The starting design was a 123-residue nanobody (VHH) that had no well-defined way of sitting on its target, a YacL family protein from Vibrio (the sequence used may be just one domain). All structures and binding effects described here were predicted by computer, not measured in a lab.

Target sequence: MEYEFTRNIFLGEYYVRCEMGYEVVARWLQEEIATSSDKIEQINEIISQSKSNPTKTFQYLGQEISVVFEDGEVLIRENCTGQPLELEEDFSIYESESESSCGLVDFESFLASWSEFIR

Starting nanobody: QVQLQESGGGLVQPGGSLRLSCAASGDTISRYSMGWYRQAPGHQRELVAVKNSDDVSAYTESVKGRFTISRDNARKMVYLQMNSLKPEDTAVYYCNALRGGAVSTDDTGWAYWGQGTQVTVSS

Structure prediction before any mutation:
């Protein structure tokens, strides 16, 4: 996953851009986390727990966008995307512009880069 | 460290209501994700409802519209209002606190659990 962080010096604002197909990740970081050091600390604790318990599922609930940690992968999705993990194995999970996934290591690096950038 | 104690379980008729309470002691619960799980005989423990540190709630599908989770951080209390109860809701209900604001559908080594309270829905 490629990404860019930009600071608007005049407004003191931060912007996140991710490559095509990862817009929900950028939106999550910018809208749900922003510059909150408390939320970043909470996510890092979840990452640590997911590494220690790779077969367990963890979820960070956001107001609009949530993050799921399982099996060394991270799924970022809008909360209103609810279909259809309950389908039989012969049905595909619907892909949606409202979700993206990446590896846990890449996600950790992404969050660490953001934390460094907003210092 | 957080210790949790559930109360409010009991026997109720189908269509009835119960309110479960969870009293926390020790640390402040403001940074914890607070949740209710249940376990019926012969079944795995399942998530029922969760309310994270930002006051965002999520529910398992079978209880949506019937159950409401709430929390009072100042009093270190968490509640589960259960309406329109069905026999399928019969289970031991557990309060849970997970550090870091996360929620989990499975047991974790980072969670604090109460001892549980029995809810029985029978005609």
């Amino acid at each position: 996953m490629e990404y860019e962080f930009t600071r608007n010096i005049f407004l003191g604002e931060y912007y996140v851009r991710c490559e095509m197909g990862y817009e929900v990740v950028a939106r999550w970081l910018q809208e749900e986390i922003a510059t909150s050091s408390d939320k970043i600390e909470q996510i890092n604790e979840i990452i640590s727990q997911s590494k220690s318990n790779p077969t367990k599922t963890f979820q960070y609930l956001g107001q609009e966008i949530s993050v799921v940690f399982e099996d060394g992968e991270v799924l970022i999705r809008e909360n209103c995307t609810g279909q259809p993990l309950e389908l039989e194995e012969d049905f595909s999970i619907y892909e949606s512009e409202s979700e993206s996934s990446c590896g846990l290591v890449d996600f950790e690096s992404f969050l660490a880069s953001w934390s460094e950038f907003i210092r | 460290q957080v210790q949790l104690q559930e109360s409010g379980g009991g026997l109720v008729q189908p269509g009835g209501s119960l309110r479960l309470s969870c009293a926390a002691s020790g640390d402040t619960i403001s940074r914890y994700s607070m949740g209710w799980y249940r376990q019926a005989p012969g079944h795995q423990r399942e998530l029922v409802a969760v309310k994270n540190s930002d006051d965002v709630s999520a529910y398992t599908e079978s209880v949506k519209g019937r159950f409401t989770i709430s929390r009072d951080n100042a009093r270190k209390m968490v509640y589960l209002q259960m309406n329109s109860l069905k026999p399928e809701d019969t289970a031991v209900y557990y309060c849970n606190a997970l550090r870091g604001g996360a929620v989990s559908t499975d047991d974790t080594g980072w969670a604090y659990w109460g001892q549980g309270t029995q809810v029985t829905v029978s005609s």

Residues are numbered sequentially along each chain, not by an antibody scheme. Every swap was made in the nanobody, and each variant was compared with the parent sequence, meaning the best design up to that point.

Gly109Met, in CDR3, was predicted to bind more tightly than the start. The nanobody now took up a definite position, with the methionine lying against the target's Asn53, Lys56 and Phe58. Glycine has no side chain to offer, whereas a flexible, nonpolar methionine can cover an aromatic ring and the carbon stem of a lysine, which probably anchored the loop. This variant became the parent sequence.

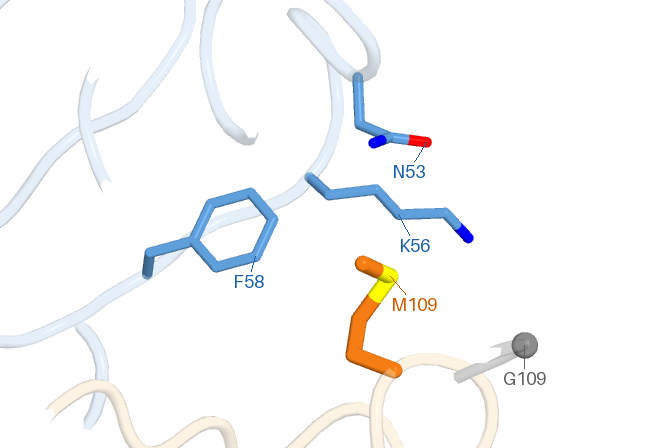
Gly109Met beside target Asn53, Lys56 and Phe58, with the old binder laid onto the new pose, the old side chain in gray, the new one in orange and target residues in blue. Dashes in these pictures mark polar contacts in a single prediction; some don't hold up in repeat predictions, and the text doesn't count them.

Ala58Lys, in CDR2, ranked far worse. The alanine had rested against the target's Leu85, and with lysine there the model could no longer place the nanobody reliably. A long, charged side chain was probably a poor fit for a close nonpolar contact.

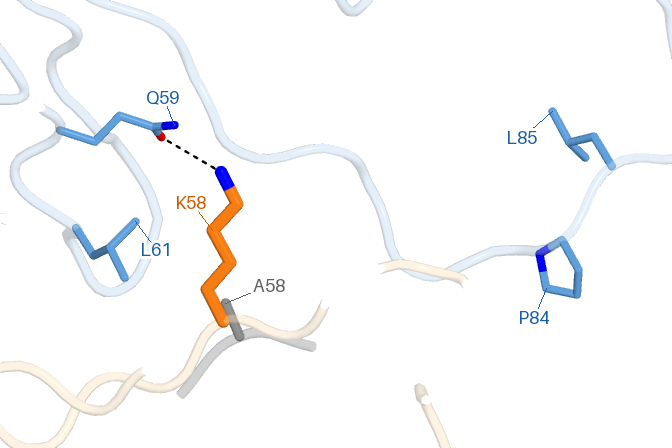
Ala58Lys with target Gln59, Leu61, Pro84 and Leu85.

For Tyr59Met, also in CDR2, the predicted effect was negative. Old and new side chains alike only grazed the target's Leu85, and the nanobody's Asp54 even gained a salt bridge to target Lys39. These contacts did not explain the drop.

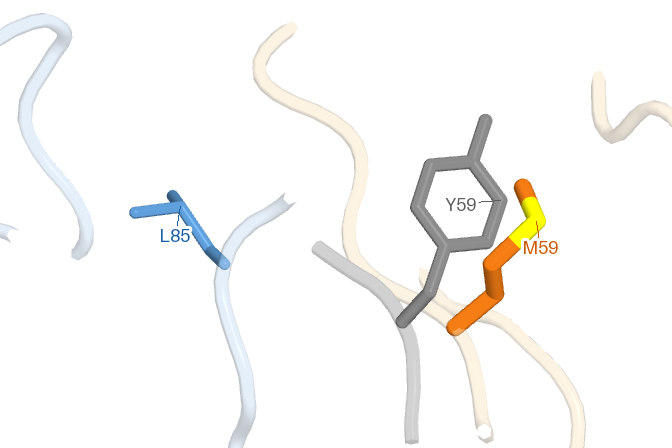
Tyr59Met next to target Leu85.

Asn52Tyr was expected to be a much weaker binder. This CDR2 asparagine had formed a hydrogen bond to the backbone of the target's Leu61, and the tyrosine variant had no dependable binding mode. A short amide can reach a backbone group at close quarters, where a large ring likely could neither fit nor reproduce the bond.

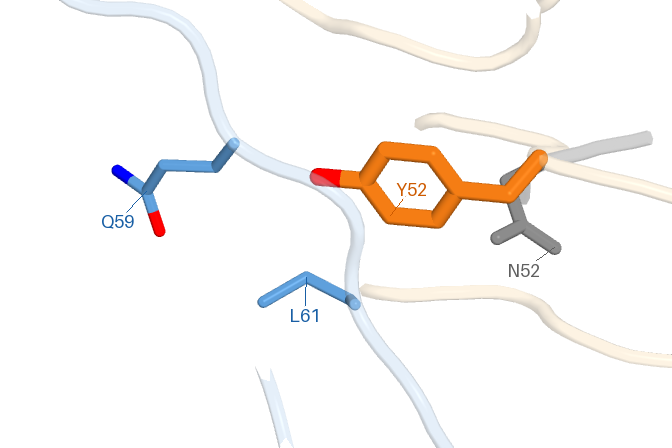
Asn52Tyr with target Gln59 and Leu61.

Tyr59Asp ranked worse than the parent sequence. Where tyrosine had brushed the target's Leu85, aspartate brushed Leu85, Glu86 and Leu87 without engaging any of them firmly. The backbone of nanobody Gly101 also lost its hydrogen bond to target Gln42. A negative charge near a glutamate may have hurt, but neutral methionine had also lost ground here, so the missing aromatic ring was the more likely common cause.

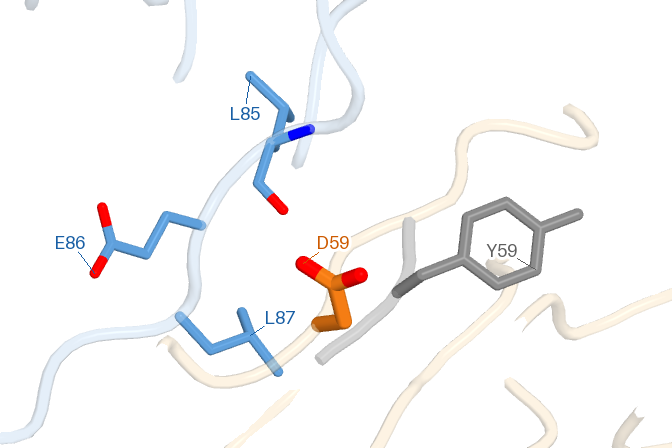
Tyr59Asp alongside target Leu85, Glu86 and Leu87.

Ser53Thr, in CDR2, had a positive predicted effect. Serine had made a hydrogen bond to Gln42, on a target helix, and threonine kept that bond while also packing against the glutamine. Elsewhere, nanobody Tyr59 came to rest on target Pro84. Threonine is serine plus a methyl group, so it plausibly added contact without sacrificing the hydroxyl. The swap joined Gly109Met in the parent sequence.

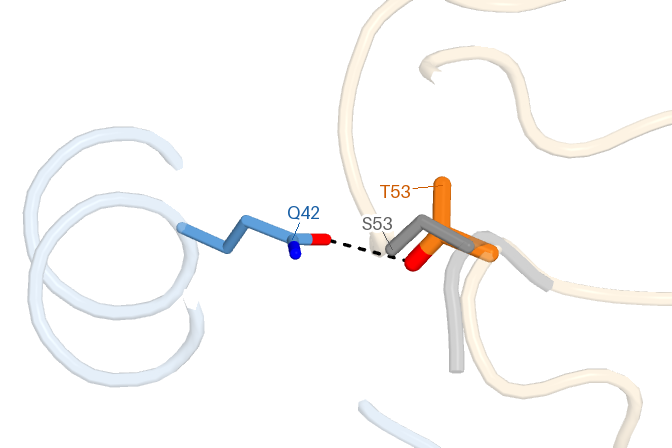
Ser53Thr next to target Gln42.

Tyr59Met, tried on this updated parent sequence, was predicted to bind more weakly. Here the tyrosine lay against the target's Pro84, and its backbone was hydrogen-bonded to the backbones of target Leu85 and Leu87. Methionine kept only the Leu85 bond. Nanobody Asp54 picked up a salt bridge to target Lys39 and a backbone hydrogen bond involving target Gln63, but these did not compensate. Aromatic rings stack well on proline, and this one may have helped hold the two backbones in line.

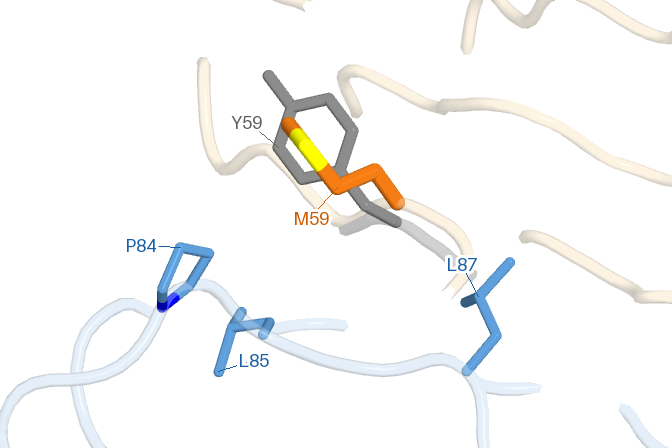
Tyr59Met with target Pro84, Leu85 and Leu87.

With Thr108Asp in CDR3, the nanobody was expected to be a stronger binder. Threonine had hardly reached the target's Lys56, whereas aspartate formed a salt bridge with it. Nanobody Asp106 gave up its own salt bridge to that lysine and gained a hydrogen bond to the backbone of target Thr57. The benefit probably came from this division of labor, with one aspartate pairing with the charge and the other holding the backbone. The parent sequence now carried Gly109Met, Ser53Thr and Thr108Asp.

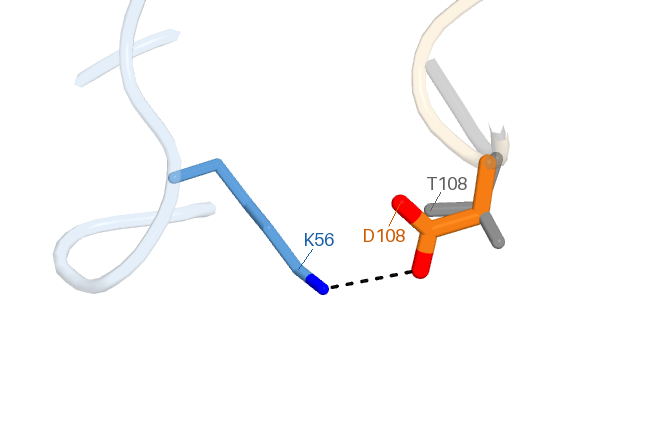
Thr108Asp next to target Lys56.

The CDR3 swap Ala102Gly ranked worse. Alanine's methyl group had nestled against the target's Ile46 and Phe58, where a helix meets a strand, while glycine made only glancing contact with target Ile46 and Gln59. Nanobody Glu61 also stopped packing against target Glu86. Removing the methyl likely left a small nonpolar hollow empty and may have loosened the loop.

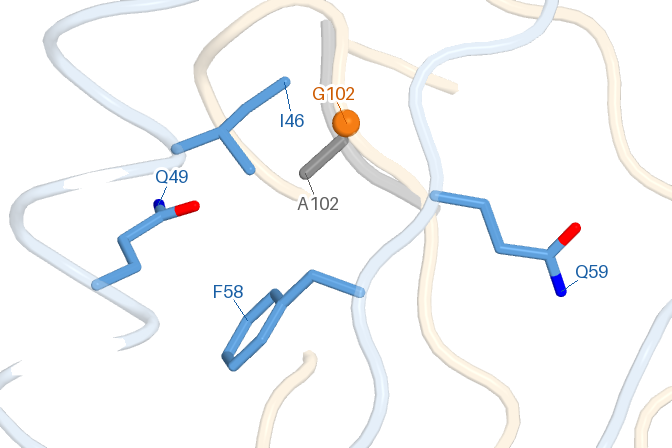
Ala102Gly among target Ile46, Gln49, Phe58 and Gln59.

The predicted effect of Val103Tyr, in CDR3, was strongly negative. Locally, tyrosine kept valine's backbone hydrogen bond with the target's Gln59 and its packing on target Gln59 and Leu61, and it added another hydrogen bond to that glutamine. Farther away, nanobody Leu47 and Val50 both lost target Leu87, and nanobody Ala58 traded target Leu85 for Leu61. The larger ring seemed to shift the nanobody off the target's leucine-bearing loop, at a cost well beyond the value of one hydrogen bond.

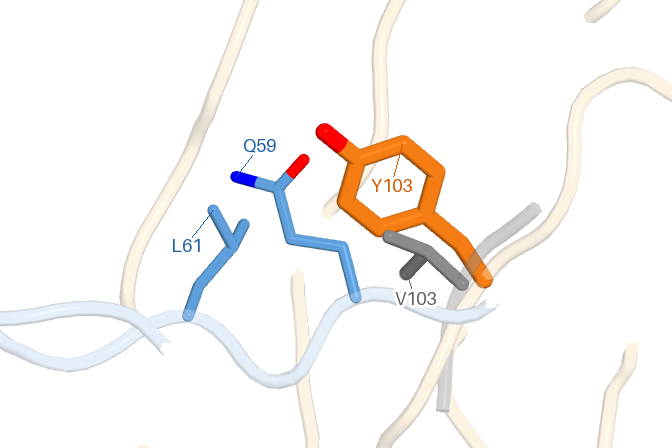
Val103Tyr with target Gln59 and Leu61.

Ala58Leu was predicted to bind far more weakly. In the parent sequence, alanine sat against both Leu85 and Leu87 of the target, but leucine contacted target Leu61 instead. Nanobody Val50 lost target Leu87, and both backbone hydrogen bonds from nanobody Tyr59 to that loop disappeared. Since a nonpolar replacement fared badly just as lysine had, size looked like the main problem.

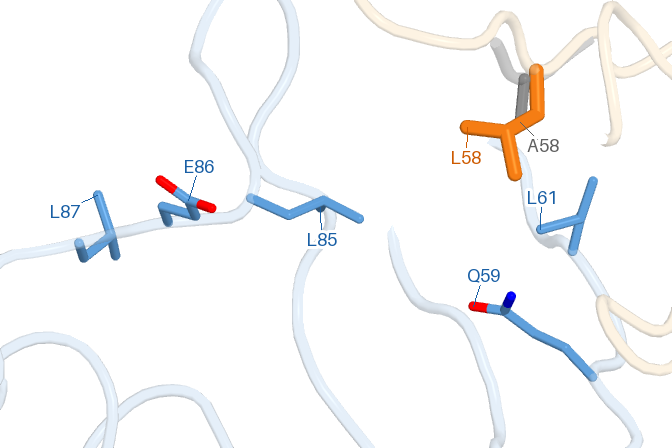
Ala58Leu with target Gln59, Leu61, Leu85, Glu86 and Leu87.

Gly101Arg, in CDR3, ranked far below the parent sequence. Glycine had used its backbone to hydrogen-bond with the target's Gln42, and with arginine the complex had no convincing arrangement. The loop probably passed too close to the helix to accommodate a long side chain, or needed a backbone shape that glycine adopts most easily.

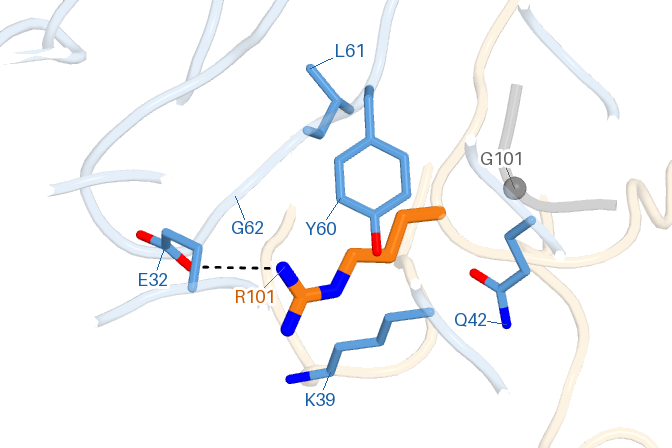
Gly101Arg with target Glu32, Lys39, Gln42, Tyr60, Leu61 and Gly62.

Gly101His was expected to be a weaker binder. In place of glycine's backbone bond, histidine made its own hydrogen bond to the target's Gln42 and packed against target Gln42 and Tyr60. However, three other nanobody contacts went missing: the hydrogen bonds from Thr53 to target Gln42 and from Asp54 to target Tyr60, and the packing of Ala102 on target Phe58. Histidine was less disruptive than arginine, but it apparently found room at its neighbors' expense.

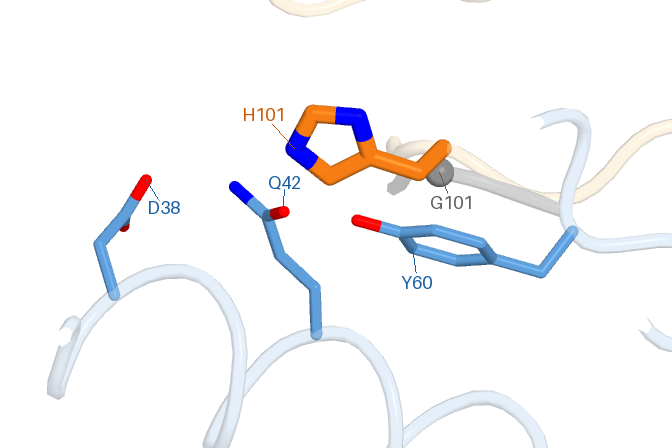
Gly101His with target Asp38, Gln42 and Tyr60.

Leu98Phe, in CDR3, had a large negative predicted effect. Leucine had only skimmed the target's Gln49, while phenylalanine pressed against both Gln49 and target Phe58. Meanwhile, nanobody Ala102 lost that same Phe58, nanobody Asp106 lost its bond to the backbone of target Thr57, and nanobody Val50 lost target Leu87. The ring may have acted as a wedge, improving its own contact while prying others apart.

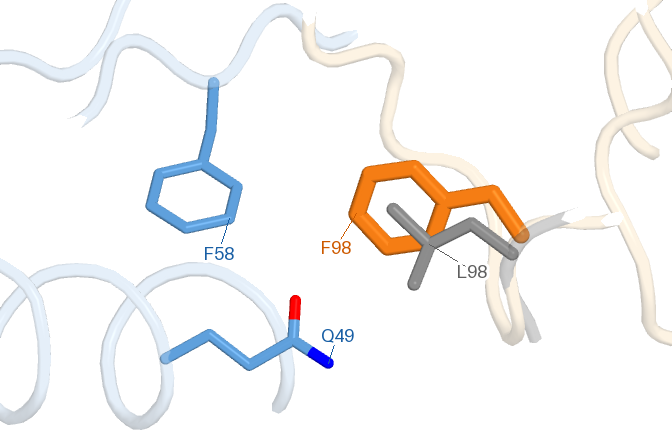
Leu98Phe with target Gln49 and Phe58.

For Asp106Ser, in CDR3, the prediction was much weaker binding. Aspartate had lain against the target's Lys56 and hydrogen-bonded to the backbone of target Thr57, and the serine variant could not be positioned with any certainty. Serine is shorter and uncharged, so it probably could not replace that bond or complement the nearby lysine. The aspartate appeared to matter even after Asp108 had taken over its salt bridge.

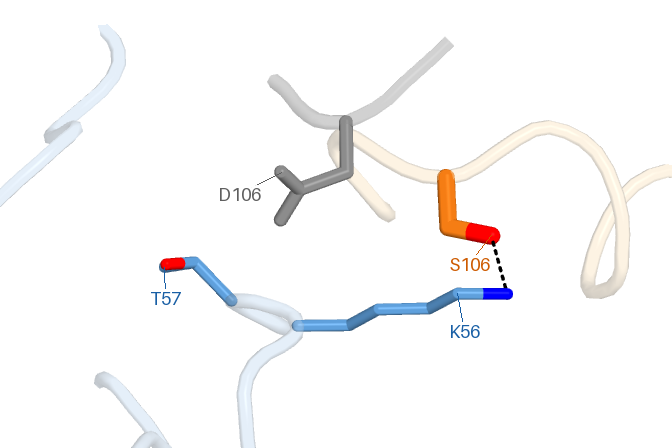
Asp106Ser with target Lys56 and Thr57.

Ala58Ile ranked far worse. Like leucine, isoleucine left the target's Leu85 and Leu87 for Leu61, and again nanobody Val50 lost target Leu87 and nanobody Tyr59 lost both backbone bonds. Gains elsewhere did not rescue it: nanobody Thr53 packed on target Gln42, and nanobody Asp54 formed a salt bridge with target Lys39 and a backbone hydrogen bond involving target Gln63. Every larger side chain tried at this position had fared badly, which suggested room for little more than a methyl group.

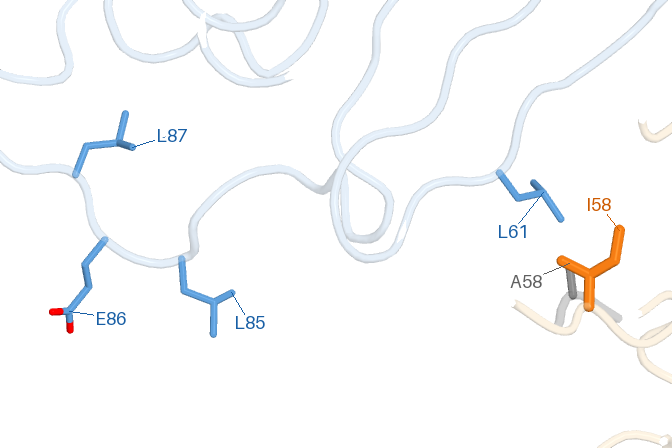
Ala58Ile with target Leu61, Leu85, Glu86 and Leu87.

Ala102Ile was expected to be a far weaker binder. Isoleucine kept alanine's contacts with the target's Ile46 and Phe58 and also reached target Glu45. Nanobody Ser104 gained packing on target Phe58, and nanobody Asp54 again engaged target Lys39 and Gln63, but nanobody Val50 came away from target Leu87. The extra bulk may have tilted the nanobody. With glycine also ranking lower, alanine seemed to be about the right size.

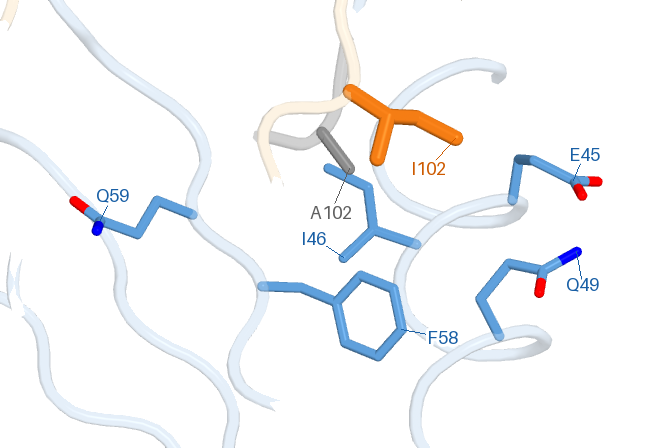
Ala102Ile among target Glu45, Ile46, Gln49, Phe58 and Gln59.

The best design overall carried Ser53Thr, Thr108Asp and Gly109Met. It ranked far better than the start and had a confidently predicted interface.

Final nanobody: QVQLQESGGGLVQPGGSLRLSCAASGDTISRYSMGWYRQAPGHQRELVAVKNTDDVSAYTESVKGRFTISRDNARKMVYLQMNSLKPEDTAVYYCNALRGGAVSTDDDMWAYWGQGTQVTVSS

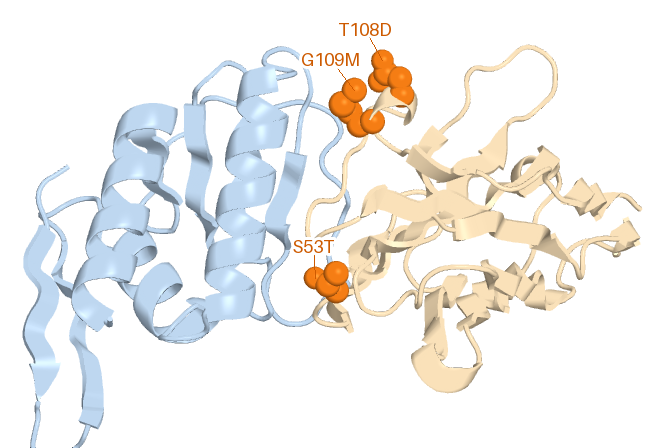
The whole final complex, with the target in pale blue, the nanobody in pale orange and the side chains that differ from the start as orange spheres.

Taken together, the predictions favored a binder that held three parts of this target at once. Along the target's stretch from Asn53 to Leu61, they favored a flexible nonpolar side chain at nanobody position 109 to cover target Phe58, and aspartates at 106 and 108 for the backbone of target Thr57 and the charge of target Lys56. Compact nanobody residues, Val103 and Asn52, hydrogen-bonded to the strand's backbone. At the target's helical surface, the preferred nanobody residues were threonine at 53 and glycine at 101 for target Gln42, and alanine at 102 against target Ile46 and Phe58. Nanobody Arg99 also formed a salt bridge with target Glu45, though it was never varied.

On the target loop from Pro84 to Leu87, the predictions favored alanine at nanobody position 58 and tyrosine at 59. Nanobody Leu47 and Val50 packed on target Leu87 and nanobody Lys64 paired with target Glu86, although none of those three was swapped. The main thing to avoid was added bulk at nanobody positions 52, 58, 98, 101, 102 and 103, followed by trimming away the useful side chains at 59, 102 and 106. New local contacts did not pay off when they displaced existing ones, and every variant that lost the contact between nanobody Val50 and target Leu87 was predicted to bind far more weakly.